Designing a minibinder for a gamma-butyrobetaine hydroxylase-like domain

The starting design is a 75-residue minibinder that lays its second and third helices against a gamma-butyrobetaine hydroxylase-like N-terminal domain-containing protein from Nitrobacteraceae. All structures and binding outcomes here are computed; none has been measured.

Target: MSVAPSKLARIDVAPARIGVSADLDALELVLDHGEQLRLPAGALRAACRCAFCVRARIDGVFPERFDGLAITGVAPIGGYAVNLAFSDGHNRGIYPWSLLRALGDE

Starting design: GPPKKGEKVTVENLEEAFEPALEYDDPDEMDDKIKEAFEKILEDFPEQAEEIGKNFIEAQERITRRWAKIQEAKG

A model of the two together, with the target as the first chain:
């Protein structure tokens, strides 16, 4: 007898829900199993690895912290990452879901 | 070279897929080329998406540091 198992749901690497907090100061994720993660805008901005940010780190001028930042945009990248835009005009960061989860484990 | 169909997507072949971005002096264009290559790889290897996202973090850092060195050498 051939079992016709329910199609195994592909584990979605994307969070079940992603959005910006009401104060615009954090990215909020709802993960599998209902866990919630709140990532402050400053921590997200500090994790950016775009060309400008890498150069600033090499030059020793990358800020140690980012205060008063708002998240002004969230755009999906291929269903497995997001681009984030911030109130300081910075908008080049690419954040795979694995980076977002790693930031939340801190 | 860039990853081919049927291959595992590694830090190394992701970095190689990003190498055309090194030809751009403008950091905006350099970043755009990395984003374009990343999107195409996600489209071409959807079954590896979680690992691609993990490996992207290191690959982007590697290629961007190479880019920064190239820019430093330009007078």
């Amino acid at each position: 007898m051939s079992v016709a198992p329910s199609k195994l749901a592909r584990i979605d690497v994307a969070p079940a829900r992603i959005g910006v907090s009401a104060d615009l100061d954090a990215l909020e994720l709802v993960l599998d199993h209902g866990e919630q993660l709140r990532l402050p805008a400053g921590a997200l901005r500090a994790a950016c690895r775009c060309a400008f940010c890498v150069r600033a780190r090499i030059d020793g001028v990358f800020p140690e912290r980012f205060d008063g930042l708002a998240i002004t945009g969230v755009a999906p990248i291929g269903g497995y990452a997001v681009n984030l835009a911030f109130s300081d005009g910075h908008n080049r960061g690419i954040y795979p879901w694995s980076l977002l989860r790693a930031l939340g484990d801190e | 070279g860039p990853p081919k169909k049927g291959e595992k997507v590694t830090v190394e072949n992701l970095e190689e897929a990003f190498e055309p971005a090194l030809e751009y002096d403008d950091p905006d264009e350099m970043d755009d080329k990395i984003k374009e290559a990343f999107e195409k790889i996600l489209e071409d290897f959807p079954e590896q998406a979680e690992e691609i996202g993990k490996n992207f973090i290191e690959a982007q850092e590697r290629i961007t540091r190479r880019w920064a060195k190239i820019q430093e050498a330009k007078g």

Helix 2 runs from the target's Ala51, Phe52 and Arg92 across to its Ile94, Ile77 and Tyr80. Helix 3 meets target Pro96, Arg49, Val54 and Ile58, among others. Each trial alters the template, meaning the best binder so far, and is compared with it.

Trial 1. Asp31→Glu in helix 2 comes with Glu50→Lys and Thr64→Leu in helix 3. Asp31 hydrogen-bonds to the target's Ala51 backbone and touches its Cys50 and Arg92, while Glu50 contacts target Val13 and Thr64 target Ala51 and Val54. The variant comes out far behind in the prediction, with no reliable pose. A longer acid might misplace the hydrogen bond, but the three effects cannot be separated.

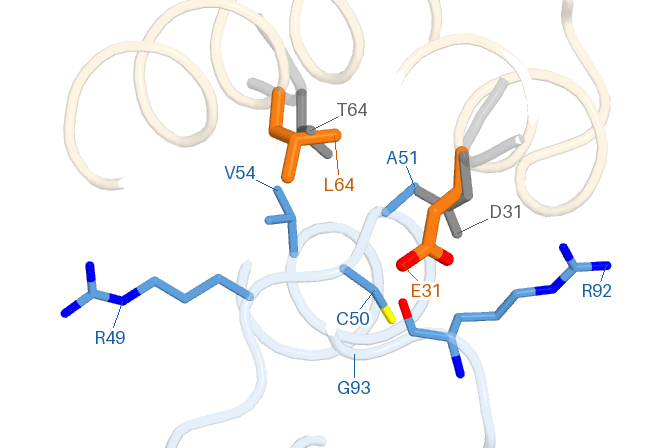
Asp31→Glu and Thr64→Leu near target Ala51, Val54 and Arg92, with old side chains gray, new ones orange and target residues blue. Each close-up shows one of several predicted models, with close polar atoms joined by dashes; the discussion ignores those that don't recur across predictions.

Trial 2. Glu50→Arg reverses the charge early in helix 3, beside target Val13. It underperforms in silico. The arginine lies against target Asp12 instead, but forms no salt bridge, so the opposite charges seem to offer little.

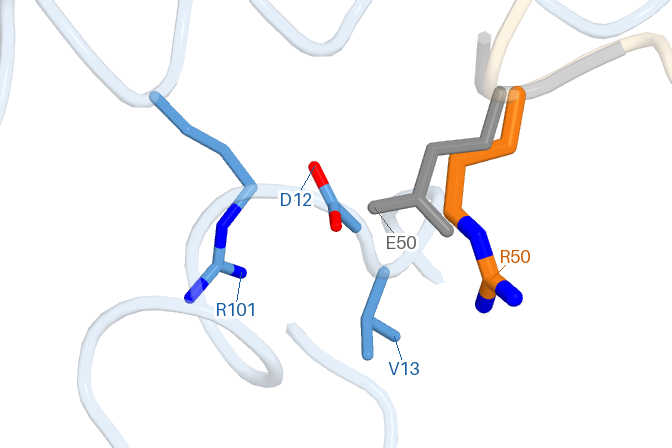
Glu50→Arg with target Asp12, Val13 and Arg101.

Trial 3. Glu39→Asp shortens a helix 2 side chain resting on target Ile77. The predicted effect is negative. Aspartate keeps that contact and adds a hydrogen bond to the target's Gly78 backbone, but binder Lys35 now sits near target Arg92. Repulsion between those positive charges may outweigh the new bond.

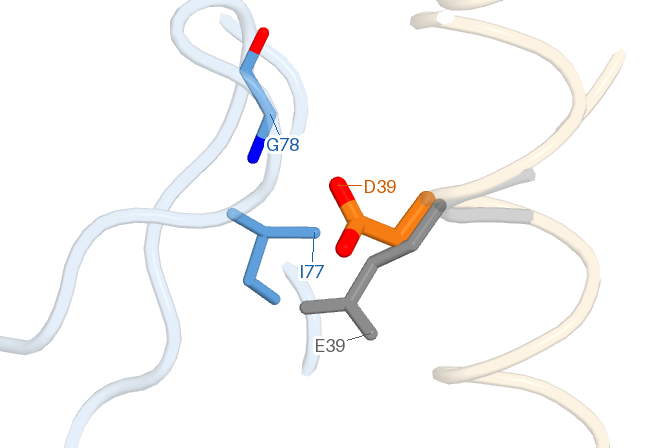
Glu39→Asp with target Ile77 and Gly78.

Trial 4. Glu50→Gly removes the side chain that meets target Val13. This design falls behind the template in the prediction. Glycine only grazes target Asp12 and Ser98, so packing is lost, and its flexibility may also loosen helix 3.

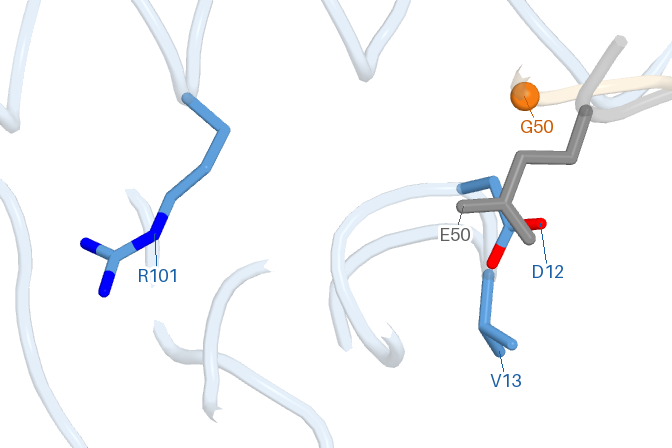
Glu50→Gly with target Asp12, Val13 and Arg101.

Trial 5. Lys35→Thr in helix 2 joins Glu50→Asp and Arg65→Gln in helix 3. The old residues touch the target at Ile77 and Ile94, at Val13, and at Ile58, respectively. Together the changes underperform in silico. Thr35 keeps both isoleucines, Asp50 moves to target Ile11 and Asp12, and Gln65 merely brushes target Val54. Binder Asp28 gains target Phe52, and Asp31 forms a salt bridge with target Arg92. Losing Ile58, or placing two acids together, could offset those gains.

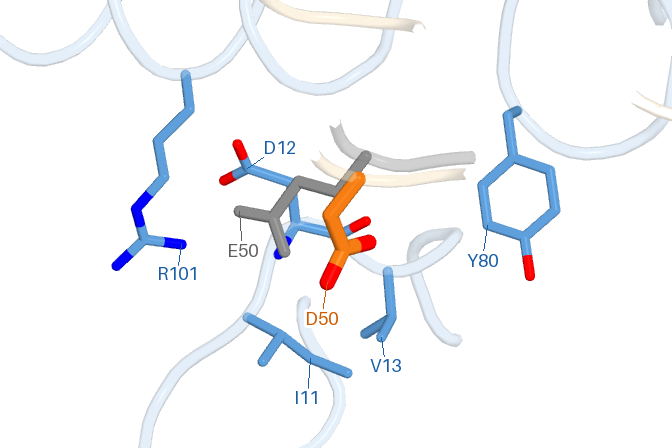
Glu50→Asp with target Ile11, Asp12, Val13 and Tyr80.

Trial 6. Pro27→Ala, Asp28→Trp and Asp31→Leu make the start of helix 2 more hydrophobic. Pro27 rests on target Phe52, Asp28 pairs with target Arg92, and Asp31 bonds to the target's Ala51 backbone. The predicted effect is strongly negative, and no dependable complex emerges. Stripping both acids from beside an arginine is a plausible cause, though none of the changes is tested alone.

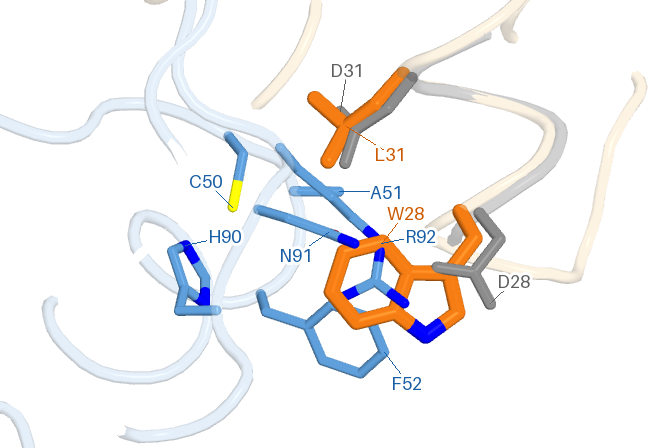
Asp28→Trp and Asp31→Leu overlaid on the template's pose, near target Ala51, Phe52 and Arg92.

Trial 7. Leu42→Lys puts a charge where helix 2 leans on target Tyr80. The design comes out far behind in the prediction and cannot be placed with confidence. This patch probably prefers a nonpolar neighbor, and the leucine may also support the binder's own fold.

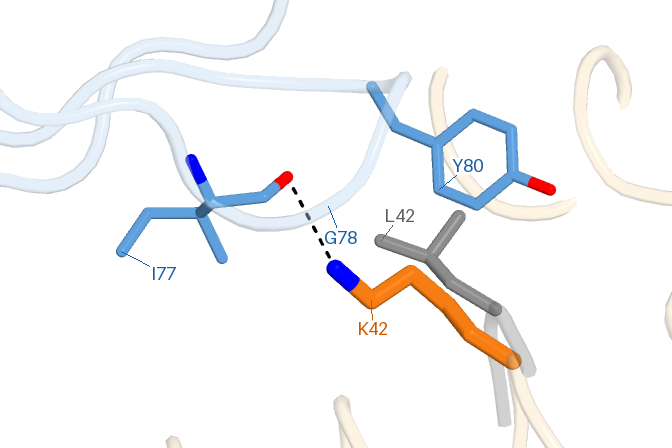
Leu42→Lys with target Ile77, Gly78 and Tyr80.

Trial 8. Phe38→Tyr in helix 2 accompanies Glu61→Ala and Trp67→Glu in helix 3. Phe38 nestles among target Ile77, Ala81 and Ile94, Glu61 makes a salt bridge with target Arg49, and Trp67 covers target Ala51. The variant badly underperforms in silico, leaving its pose uncertain. A buried hydroxyl, a deleted salt bridge or the missing tryptophan could each be responsible.

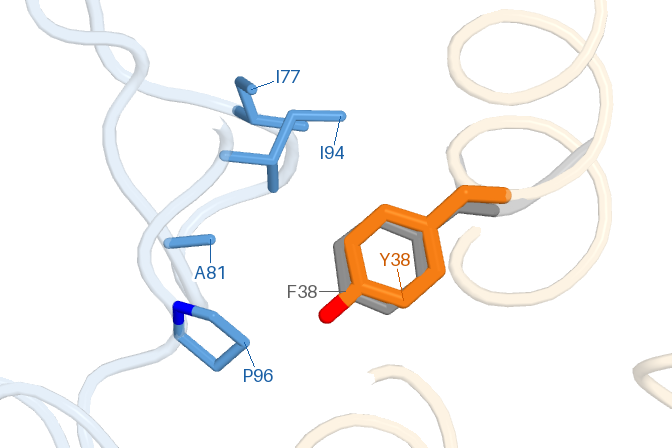
Phe38→Tyr with target Ile77, Ala81, Ile94 and Pro96.

Trial 9. Glu39→Ser in helix 2 is combined with Pro46→Phe and Glu47→Gly in the following loop. Glu39 contacts target Ile77, Pro46 skims target Tyr80, and Glu47 has no lasting partner. The predicted effect is sharply negative, with no trustworthy pose. Serine may be too small to cover Ile77, or a looser loop may let the helices shift.

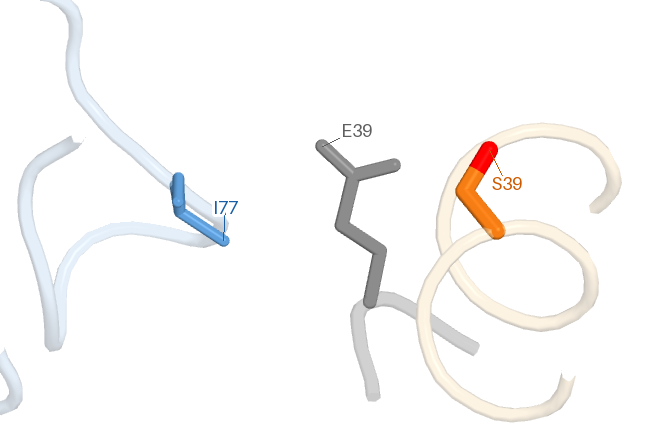
Glu39→Ser overlaid on the template's pose, beside target Ile77.

Trial 10. Phe56→Glu, Glu61→Leu and Trp67→Tyr all lie in helix 3, where the original residues meet the target at Ile94 and Pro96, at Arg49, and at Ala51, respectively. The trio lands far behind in the prediction, and its placement is unresolved. An acid now occupies a hydrophobic site while a leucine replaces an arginine's partner. Either mismatch could matter.

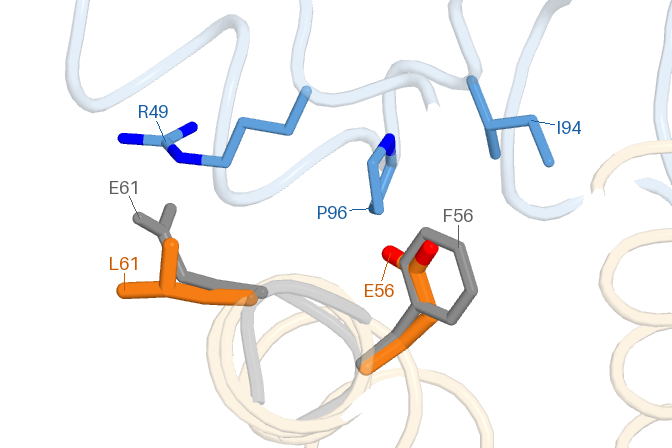
Glu61→Leu and Phe56→Glu overlaid on the template's pose, near target Arg49, Ile94 and Pro96.

Trial 11. Gln60→Leu replaces a helix 3 amide lying against target Arg49. It underperforms by a wide margin in silico, without a credible pose. Leucine is similar in size but its side chain cannot hydrogen-bond, which suggests that this spot needs a polar group.

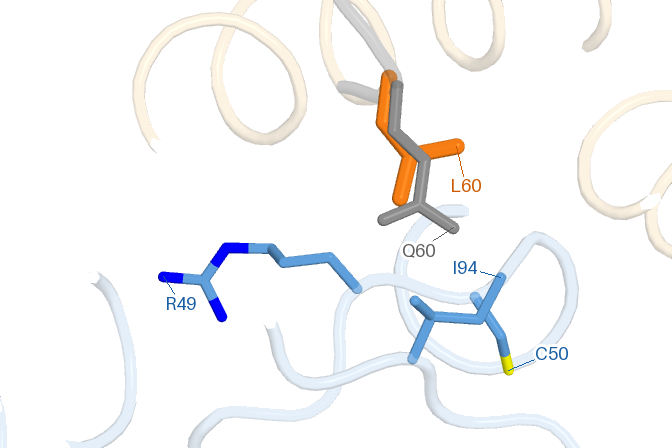
Gln60→Leu with target Arg49, Cys50 and Ile94.

Trial 12. Lys33→Ala in helix 2 comes with Glu50→Pro and Thr64→Ile in helix 3. Lys33 has no steady target contact, Glu50 touches target Val13, and Thr64 meets target Ala51 and Val54. The variant comes out ahead in the prediction and becomes the template. Ala33 stays clear of the target, Pro50 meets its Ile11, Asp12 and Tyr80, and Ile64 adds its Cys50 to the threonine's contacts. Binder Asp28 gains target Phe52, while Leu42 eases off target Tyr80. Proline may steady the helix's first turn, and isoleucine offers threonine's branched shape with more nonpolar surface, but the credit cannot be divided.

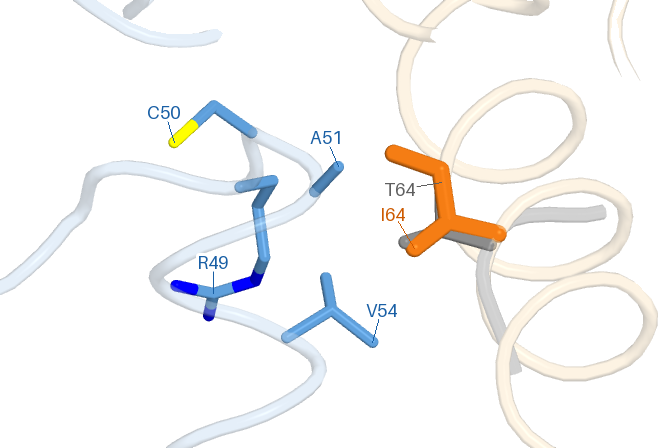
Thr64→Ile with target Arg49, Cys50, Ala51 and Val54.

Trial 13. Glu39→Ile places a hydrophobic side chain at the helix 2 position facing target Ile77. The predicted effect is negative. The contact persists with nothing added, and binder Asp31 no longer packs against target Arg92. Since aspartate also trails, glutamate's combination of length and charge may be what suits this site.

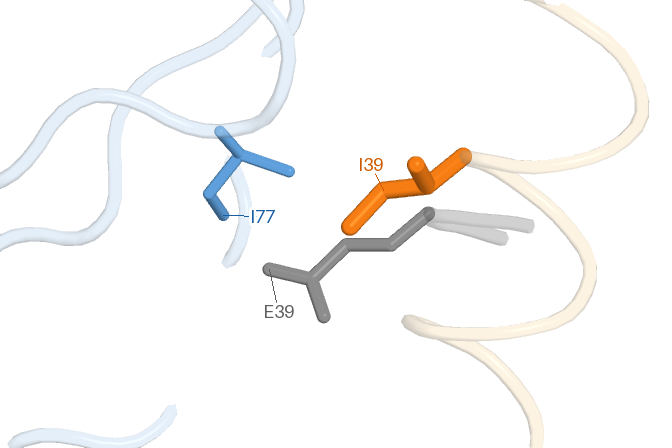
Glu39→Ile beside target Ile77.

Trial 14. Phe56→Trp enlarges the helix 3 ring that sits on target Ile94 and Pro96. The design falls far behind in the prediction. Tryptophan keeps Pro96 but trades Ile94 for target Arg49. Binder Lys35 and Phe38 both leave target Ile77, Asp31 loses target Cys50, and Lys35 nears the like-charged target Arg92. New contacts from binder Met30 and Glu61 do not compensate, and the larger ring seems to push the interface out of alignment.

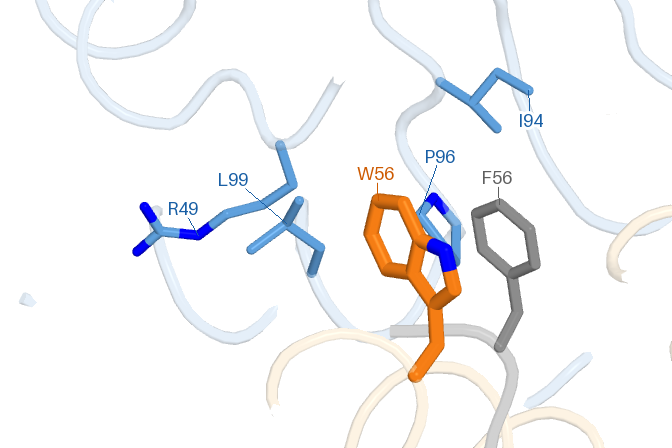
Phe56→Trp with target Arg49, Ile94, Pro96 and Leu99.

Trial 15. Pro27→Ile alters the start of helix 2, where proline touches target Phe52. It outperforms the template in silico and replaces it. Isoleucine reaches target Ala51 and Arg55 as well as Phe52, and binder Met30 also settles on Ala51. Fuller coverage of this target helix probably outweighs the contacts that binder Asp31, Lys35 and Phe38 lose with target Cys50, Ile77 and Ala81, respectively.

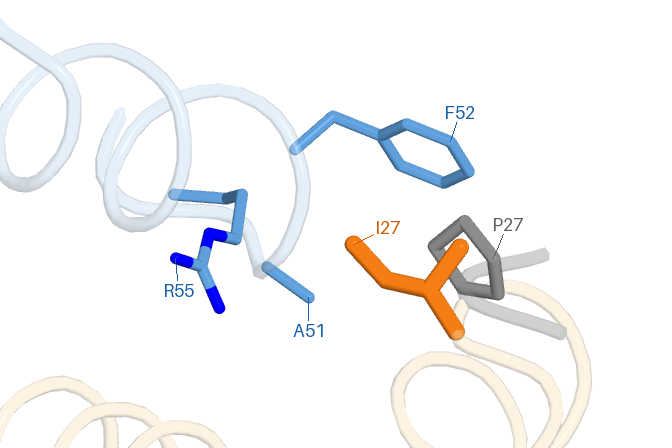
Pro27→Ile with target Ala51, Phe52 and Arg55.

Trial 16. Leu42→Arg in helix 2 joins Gly53→Pro and Gln60→Phe in helix 3. Leu42 now just brushes target Ile77 and Tyr80, Gly53 grazes target Pro96 and Ser98, and Gln60 hydrogen-bonds to the target's Arg49 backbone. The predicted effect is heavily negative, with no convincing pose. The changes at 42 and 60 echo trials 7 and 11, and a proline within the helix may also distort it.

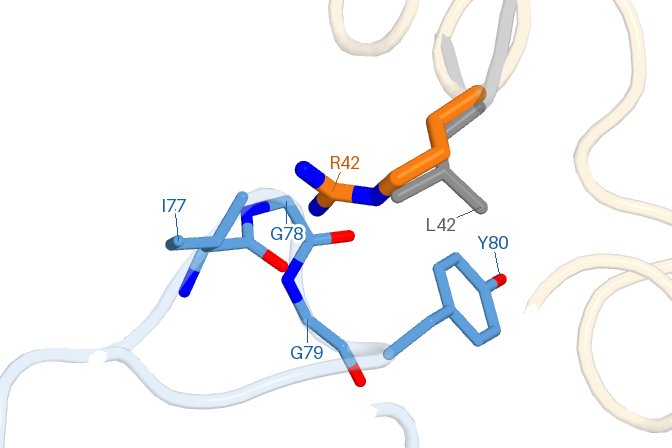
Leu42→Arg overlaid on the template's pose, near target Ile77, Gly78, Gly79 and Tyr80.

The best design comes from trial 15 and carries Pro27→Ile, Lys33→Ala, Glu50→Pro and Thr64→Ile. It comes out far ahead of the start in the prediction, with a confidently modelled interface.

Final design: GPPKKGEKVTVENLEEAFEPALEYDDIDEMDDAIKEAFEKILEDFPEQAPEIGKNFIEAQERIIRRWAKIQEAKG

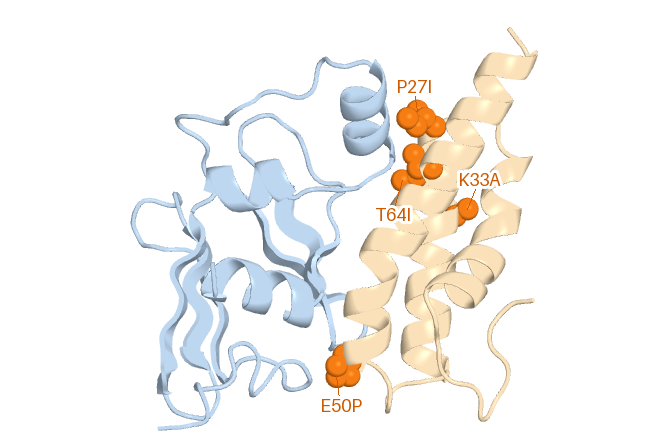
The final complex, with the target pale blue, the binder pale orange and side chains that differ from the start as orange spheres.

The predictions favor nonpolar coverage of the target's Ala51, Phe52 and Val54, supplied by binder Ile27, Met30 and Ile64. The evidence is clearest for Ile27, since Ile64 arrives alongside Pro50 and Ala33. Target Ile94 is covered by binder Phe38 and Phe56, and the models prefer phenylalanine to tryptophan at 56.

Around this packing, the favored design keeps its polar partners: binder Asp31 and Asp32 for target Arg92, Gln60 and Glu61 for target Arg49, and Glu72 for target Arg55. Asp31 also holds the target's Ala51 backbone, and Glu39 remains the preferred neighbor for target Ile77. The predictions discourage a positive charge at binder position 42, arginine or glycine at 50, and a hydrophobic replacement for Gln60.